# Shaping a minibinder against VapC

The target was the bacterial tRNA(fMet)-specific endonuclease VapC, and the binder was a miniprotein of 84 residues.

Target sequence: MFLLDSDIATLAMREHERVSARLAATDPELVALTLITRLEMLRGRIDAVIKAASAEELLRACLGLATSEEFIGAYRIVQISESAAEQFVQLRANKKLKKIGPGDTLQAAIALATGATLVTRNIKDYASVPGLKLENWAD

Starting binder: SEAEARARAWLEERLALDGYKLRFFQAENEDGTLVVLVVARRRDPDTGVLVPVLFYFRFRGDEPELIRARVSSEEARRVLERLQ

Structure prediction before any mutation:
Amino acid sequence: MFLLDSDIATLAMREHERVSARLAATDPELVALTLITRLEMLRGRIDAVIKAASAEELLRACLGLATSEEFIGAYRIVQISESAAEQFVQLRANKKLKKIGPGDTLQAAIALATGATLVTRNIKDYASVPGLKLENWAD
Amino acid sequence: SEAEARARAWLEERLALDGYKLRFFQAENEDGTLVVLVVARRRDPDTGVLVPVLFYFRFRGDEPELIRARVSSEEARRVLERLQ
Repeated sequence: MFLLDSDIATLAMREHERVSARLAATDPELVALTLITRLEMLRGRIDAVIKAASAEELLRACLGLATSEEFIGAYRIVQISESAAEQFVQLRANKKLKKIGPGDTLQAAIALATGATLVTRNIKDYASVPGLKLENWAD
Repeated sequence: SEAEARARAWLEERLALDGYKLRFFQAENEDGTLVVLVVARRRDPDTGVLVPVLFYFRFRGDEPELIRARVSSEEARRVLERLQ
């Protein structure tokens, strides 16, 4: 199973050439998003709705949010299991991993708990996580 | 490409694609099989939302086989129901 992080999923939504070719070559039943990927993809859209200063800006921001939800809805969303939550706590306690933020730590925890490969452009930040399988579909 | 043209023809024989913008992404999977992902987008005329439909094709020689279609909405699901 392949879990897309928010950068890769955003590239997929924008029909990035290399990411889209890799999706074409991968069994679609093996591709999923995490709950964290969904949250991160929607956060900027929600911010744009909140910050809109005109009717035109608001309508455009709401359209962007709805369009992103339609794209995300075409994928299975992996929830946070008890096992992933325990992995997250263990990873957070590891001093050698202080460089990765809590969102990235949770992505890693979900991937470890499911045995999935995390698809990301940020290979270097994740490389220190023991047992984590990584691929970069963009570069 | 020829594979892209065959995938388009396969869809056009079975679906009315008026108003859809199609993009094609060709690759080989791990066993060397030719595959094509078709991303079909239409702007919903009532809401303006871009609604994607994803069609995954595998090729045996020059014959396309639809492996999977992915949709997120009831309107896009009705597109899939027309596939016979």

All structures and binding outcomes described here were computed, not measured.

The site was mostly helical. It combined the target's acidic Glu15, Glu17, Glu29 and Glu70 with a patch of small nonpolar residues: Ala21, Ala24, Ala25 and Pro28. The binder faced it with four strands and a loop. Each step mutated the baseline, meaning the best design so far.

## 1. Arg70 to Glu

Binder Arg70 lay against target Pro28 and hydrogen-bonded to its backbone. With glutamate there, the design scored far below the baseline. No reliable binding pose emerged, possibly because glutamate cannot donate that bond and brought negative charge to an acidic site.

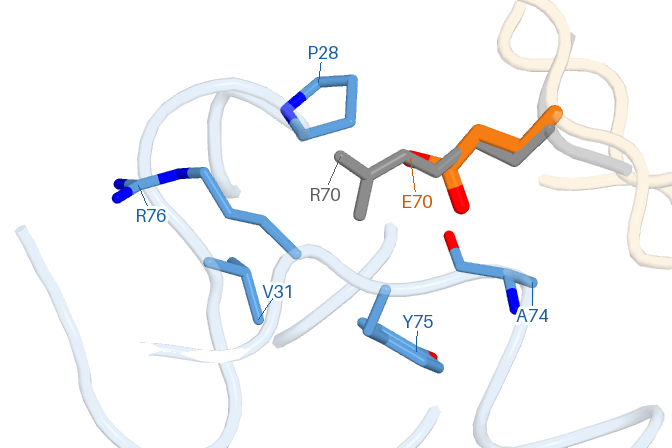
Binder Arg70 (gray) to Glu (orange), overlaid on the baseline pose near target Pro28, Ala74 and Tyr75 (blue). Only one of the repeated predictions is pictured each time, with dashes for its possible hydrogen bonds; some don't hold up in repeat predictions, and the text doesn't count them.

## 2. Asn29 to Leu, Val35 to Phe, Tyr56 to Glu

Binder Asn29 touched target Ala25, Val35 met target Ala24 and Ala25, and Tyr56 covered target Ala24 and Pro28. This variant was a much poorer predicted binder and could not be placed with confidence. Added bulk or charge may have suited the nonpolar patch badly.

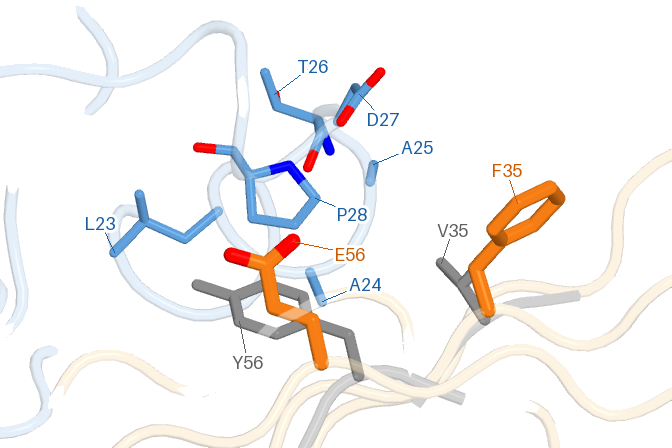
Binder Tyr56 to Glu and Val35 to Phe, overlaid near target Ala24, Ala25 and Pro28.

## 3. Val39 to Met, Arg70 to Lys

Binder Val39 rested on target Glu15, while Arg70 bonded to target Pro28. Together, the mutations were expected to hurt greatly, and the pose became uncertain. Lysine kept the charge, so arginine's shape may have mattered, although methionine could equally have been responsible.

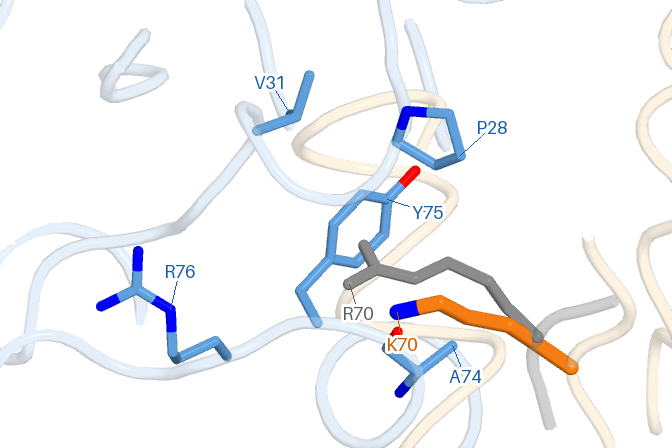
Binder Arg70 to Lys, overlaid near target Pro28, Ala74 and Tyr75.

## 4. Val49 to Leu, Tyr56 to Leu, Ser73 to Lys

Binder Val49 nestled among target Leu63, Ala66, Thr67 and Glu70. Binder Tyr56 covered the nonpolar patch, and Ser73 grazed target Glu70. The combination scored far below the baseline, without a dependable pose. Either leucine might have fitted its surface poorly.

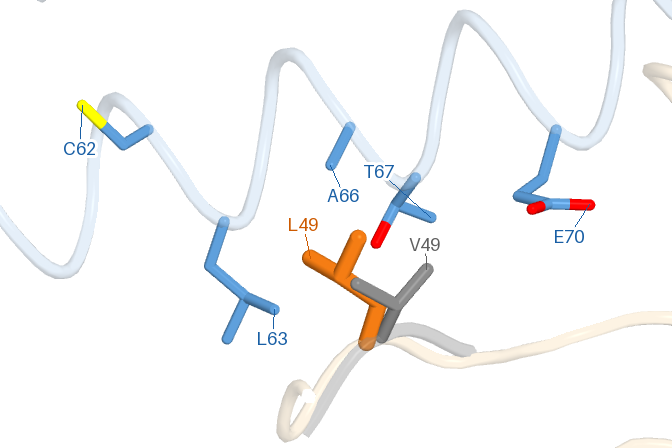
Binder Val49 to Leu, overlaid near target Leu63, Ala66, Thr67 and Glu70.

## 5. Glu28 to Trp, Arg70 to Ser

Binder Glu28 only brushed target Ala25, whereas Arg70 held the backbone of target Pro28. The result was a far poorer predicted binder with no trustworthy placement. Serine was probably too short to replace arginine, though tryptophan's effect was not separated.

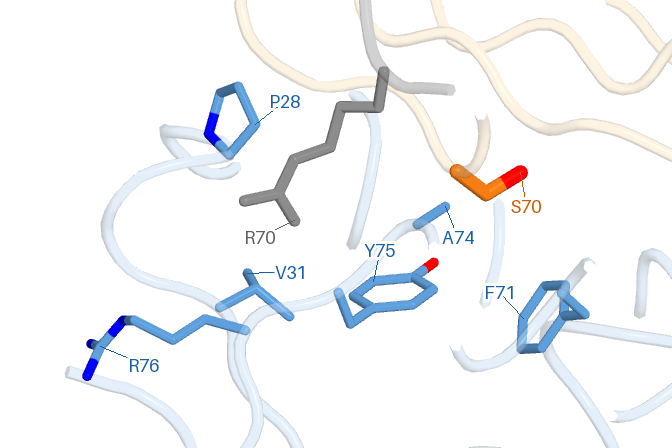
Binder Arg70 to Ser, overlaid near target Pro28, Phe71 and Ala74.

## 6. Asn29 to Ala, Ser72 to Gly

Binder Asn29 contacted target Ala25. In the binder's loop, Ser72 hydrogen-bonded to the side chain and backbone of target Glu70 and touched target Gly73. The pair scored below the baseline. Its pose was doubtful, perhaps reflecting the lost hydroxyl or a looser loop.

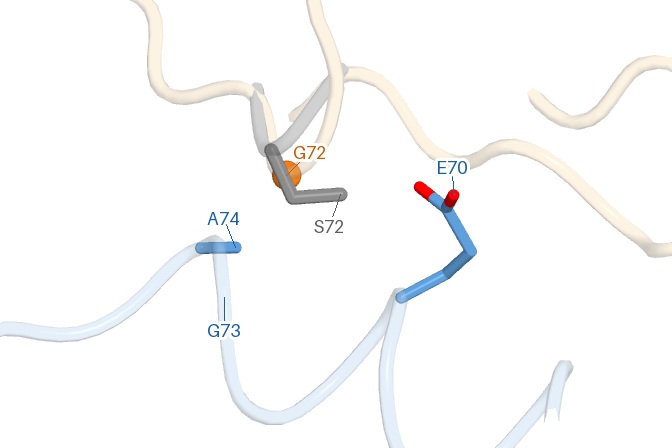
Binder Ser72 to Gly, with target Glu70, Gly73 and Ala74.

## 7. Arg23 to Tyr, Ser73 to His

Binder Arg23 formed salt bridges with target Glu15 and Glu17, while Ser73 scarcely reached target Glu70. These mutations were expected to hurt severely. No convincing complex emerged, plausibly because neutral tyrosine could not replace those bridges, though histidine may have contributed.

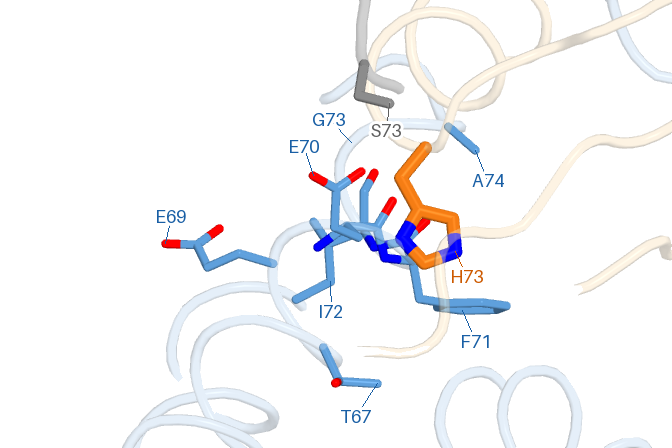
Binder Ser73 to His, overlaid near target Glu70, Gly73 and Ala74.

## 8. Val35 to Ala

Val35, on the binder's second strand, pressed against target Ala24 and Ala25. Alanine made a far better predicted binder, which became the baseline.

Ala35 touched those residues only lightly, but binder Arg58 gained hydrogen bonds to the backbones of target Ala24 and Thr26. The smaller side chain probably let the sheet settle closer, so reducing one contact allowed others to form.

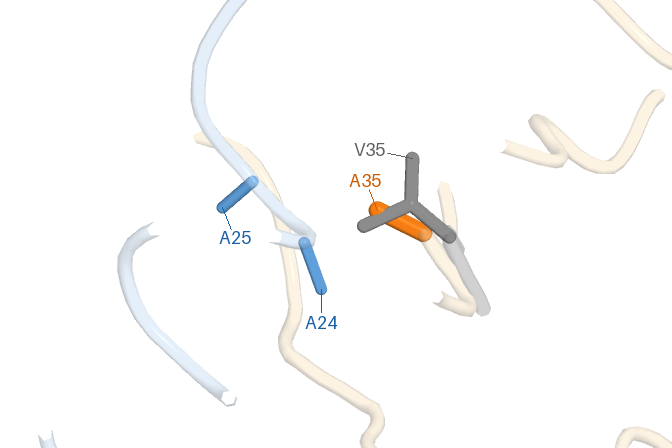
Binder Val35 to Ala, with target Ala24 and Ala25.

## 9. Asn29 to Asp, Leu50 to Ile, Ser73 to Trp

The backbone of binder Leu50 hydrogen-bonded to target Thr67. Binder Asn29 and Ser73 skimmed target Ala25 and Glu70, respectively. The variant scored far below the new baseline and lacked a reliable pose. Tryptophan may have crowded the target, but the contacts identified no single cause.

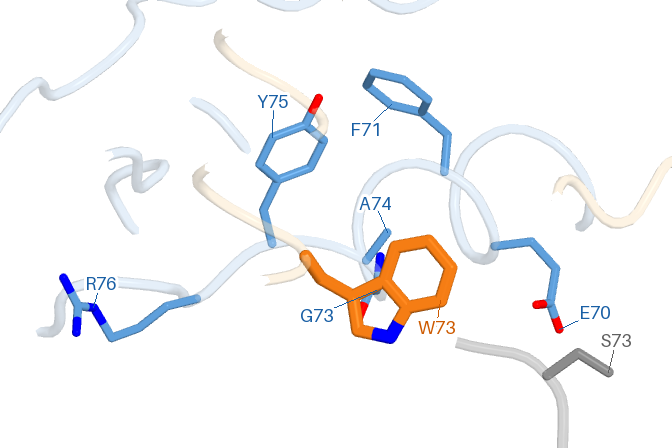
Binder Ser73 to Trp, overlaid near target Glu70, Phe71 and Ala74.

## 10. Pro52 to Arg, Tyr56 to Phe

On the binder's third strand, Pro52 made glancing contact with target Glu70 and Phe71, and Tyr56 leaned on target Pro28. The pair was expected to help, and both mutations were carried forward.

Arg52 formed a salt bridge and a backbone hydrogen bond with target Glu70 and lay against target Phe71. It also bonded to the backbone of target Met13, a contact that binder Arg41 lost. Phe56 stayed on target Pro28. Arginine's charge and its backbone NH, which proline lacks, offered a likely explanation, although neither mutation was tried alone.

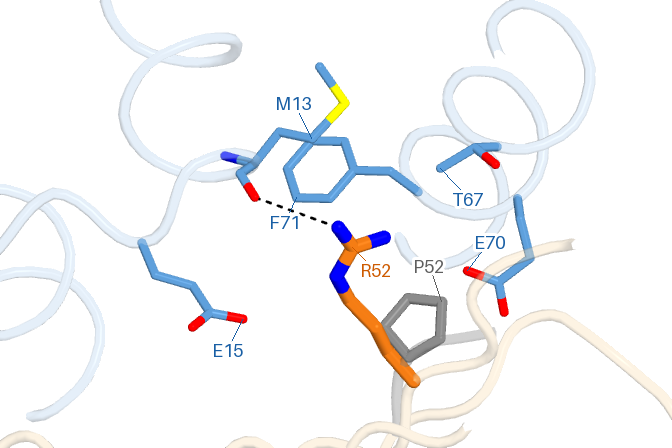
Binder Pro52 to Arg, with target Met13, Glu70 and Phe71.

## 11. Asn29 to Ala

Binder Asn29 had only a faint contact with target Ala25. Alanine scored about level with the baseline and was not kept. The contact stayed faint while others shifted, suggesting that this side chain contributed little.

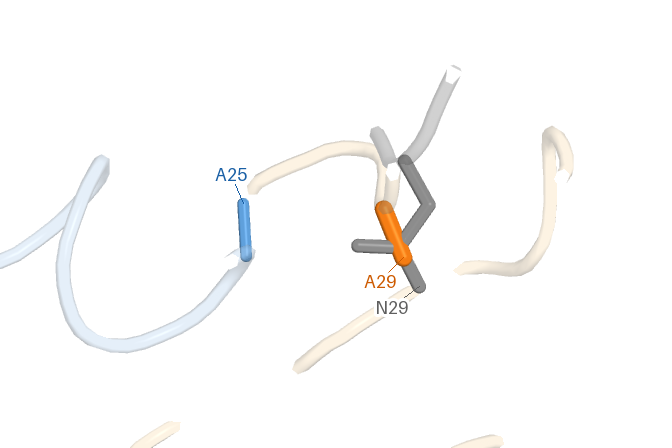
Binder Asn29 to Ala, with target Ala25.

## 12. Leu50 to Pro, Phe56 to Asn, Val71 to Thr

Binder Leu50 now only brushed target Thr67 and Glu70, Phe56 rested on target Pro28, and Val71 grazed target Ala74. This design scored above the baseline and replaced it.

Pro50 packed against target Thr67, while Thr71 made no lasting contact. Asn56 still touched target Pro28 and added a hydrogen bond to the backbone of target Leu23. These gains may have outweighed two lost hydrogen bonds, from binder Arg70 to target Pro28 and from binder Ser72 to the side chain of target Glu70.

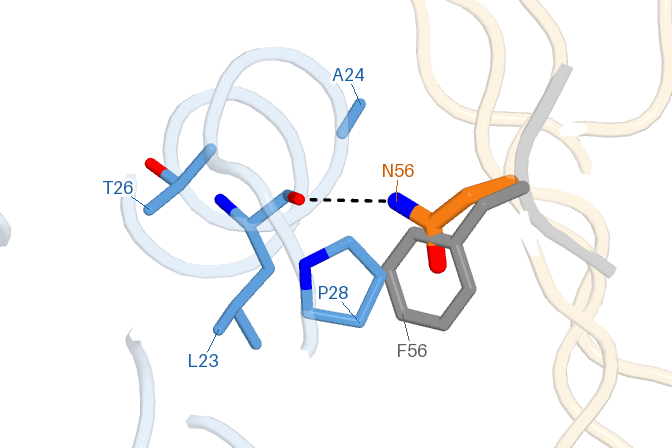
Binder Phe56 to Asn, with target Leu23, Ala24 and Pro28.

## 13. Arg41 to Lys, Ser72 to Gly

Binder Arg41 formed a salt bridge with target Glu15, and Ser72 bonded to the backbone of target Glu70. Predicted binding was essentially unchanged, so the baseline stayed. Lysine preserved the bridge, suggesting that positive charge sufficed there. Glycine lost the hydrogen bond at no evident cost.

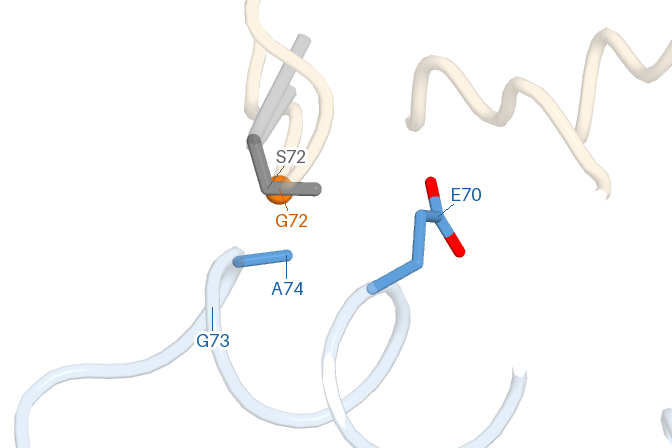
Binder Ser72 to Gly, beside target Glu70, Gly73 and Ala74.

## 14. Arg52 to Glu, Arg58 to Met

Binder Arg52 paired with target Glu70 and touched target Phe71, while Arg58 no longer had a consistent partner. Replacing both gave a much poorer predicted binder with an unresolved pose. Repulsion between Glu52 and target Glu70 was a likely contributor.

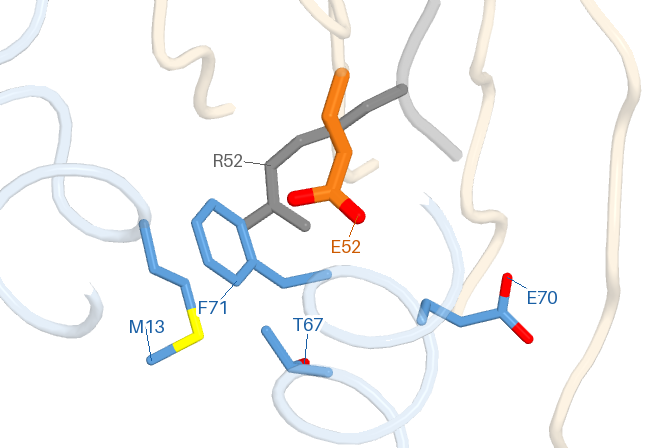
Binder Arg52 to Glu, with target Met13, Glu70 and Phe71.

## 15. Val51 to Gln, Ser72 to Gly

Binder Val51 hardly reached target Glu70, whose backbone bonded to binder Ser72. The mutations were expected neither to help nor to hurt, and were not retained. Both new residues made only marginal contacts, again suggesting that serine was dispensable in this baseline.

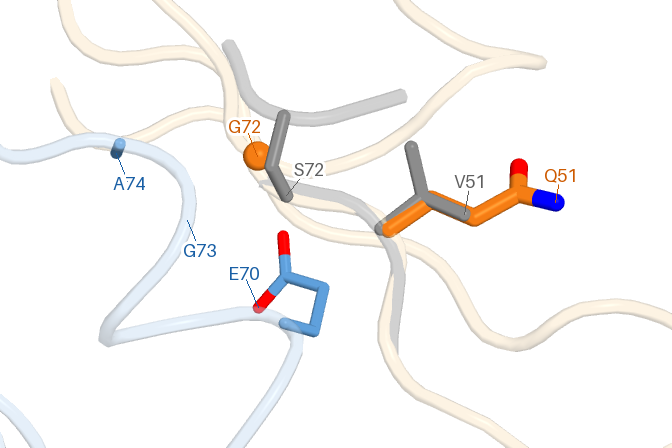
Binder Val51 to Gln and Ser72 to Gly, with target Glu70, Gly73 and Ala74.

## 16. Phe25 to Leu

Phe25, on the binder's first strand, spanned target Glu15, Glu17 and Ser20. Leucine scored far below the baseline. Of those partners it kept only Ser20, and binder Arg23 lost its salt bridge to target Glu17. The broad ring probably both covered this surface and supported the neighbouring arginine.

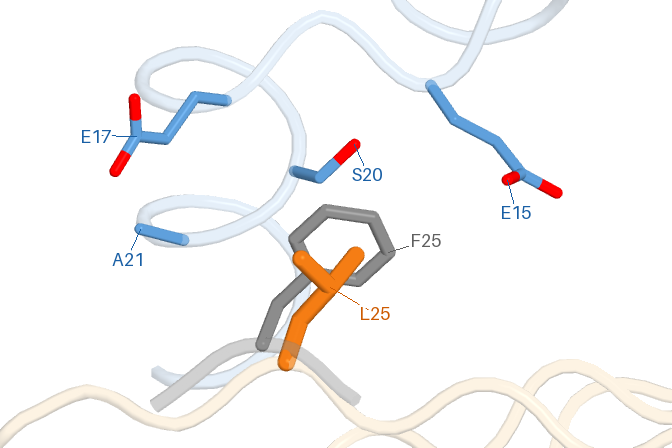
Binder Phe25 to Leu, with target Glu15, Glu17 and Ser20.

## 17. Glu65 to Arg

Glu65, on the binder's fourth strand, had no persistent target contact. The charge reversal scored about the same as the baseline and was not adopted. Arg65 found no partner either, suggesting that extra positive charge did little away from the site.

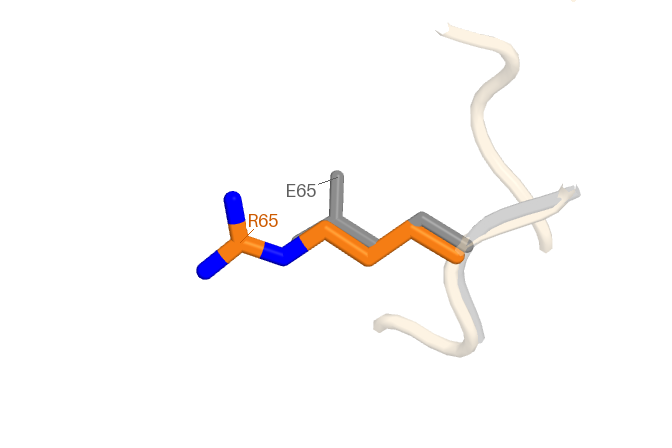
Binder Glu65 to Arg, with no target residue close enough to draw.

## What the target favored

The best design came from step 12 and was a far better predicted binder than the start. It carried Val35 to Ala, Leu50 to Pro, Pro52 to Arg, Tyr56 to Asn and Val71 to Thr.

Final binder: SEAEARARAWLEERLALDGYKLRFFQAENEDGTLAVLVVARRRDPDTGVPVRVLFNFRFRGDEPELIRARTSSEEARRVLERLQ

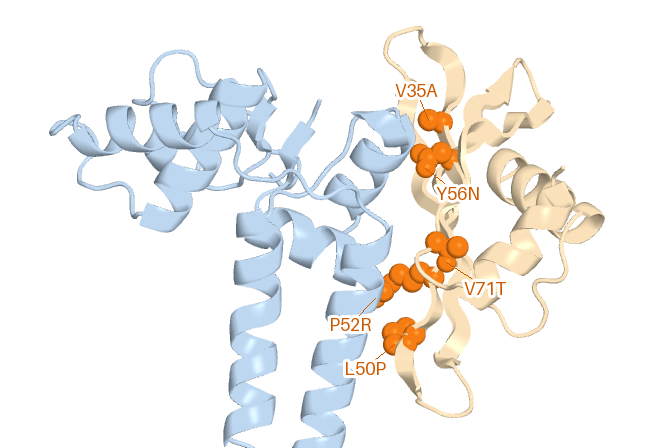
The final complex, with the target pale blue, the binder pale orange and the side chains that differ from the start as orange spheres.

The predictions favored positive side chains placed directly opposite the target's glutamates: binder Arg23 against Glu15 and Glu17, arginine or lysine at 41 against Glu15, Arg52 against Glu70, and the unmutated Arg68 against Glu29. They also favored keeping binder Arg70, which ended on target Pro28 with a hydrogen bond to the backbone of target Ala74.

For shape, they favored an aromatic ring at binder position 25 and a small residue at 35, each supported by a single mutation. Binder Pro50 against target Thr67 and Asn56 bonding to target Leu23 were favored only as part of a combination. Nonpolar Ala27, Leu37, Val39 and Val49 completed the binder's contact surface.

The predictions argued against glutamate at binder position 70 and leucine at 25. Less directly, because other mutations came with them, they also argued against bulk at binder positions 35 and 73, negative charge at 52 or 56, and the loss of Arg23.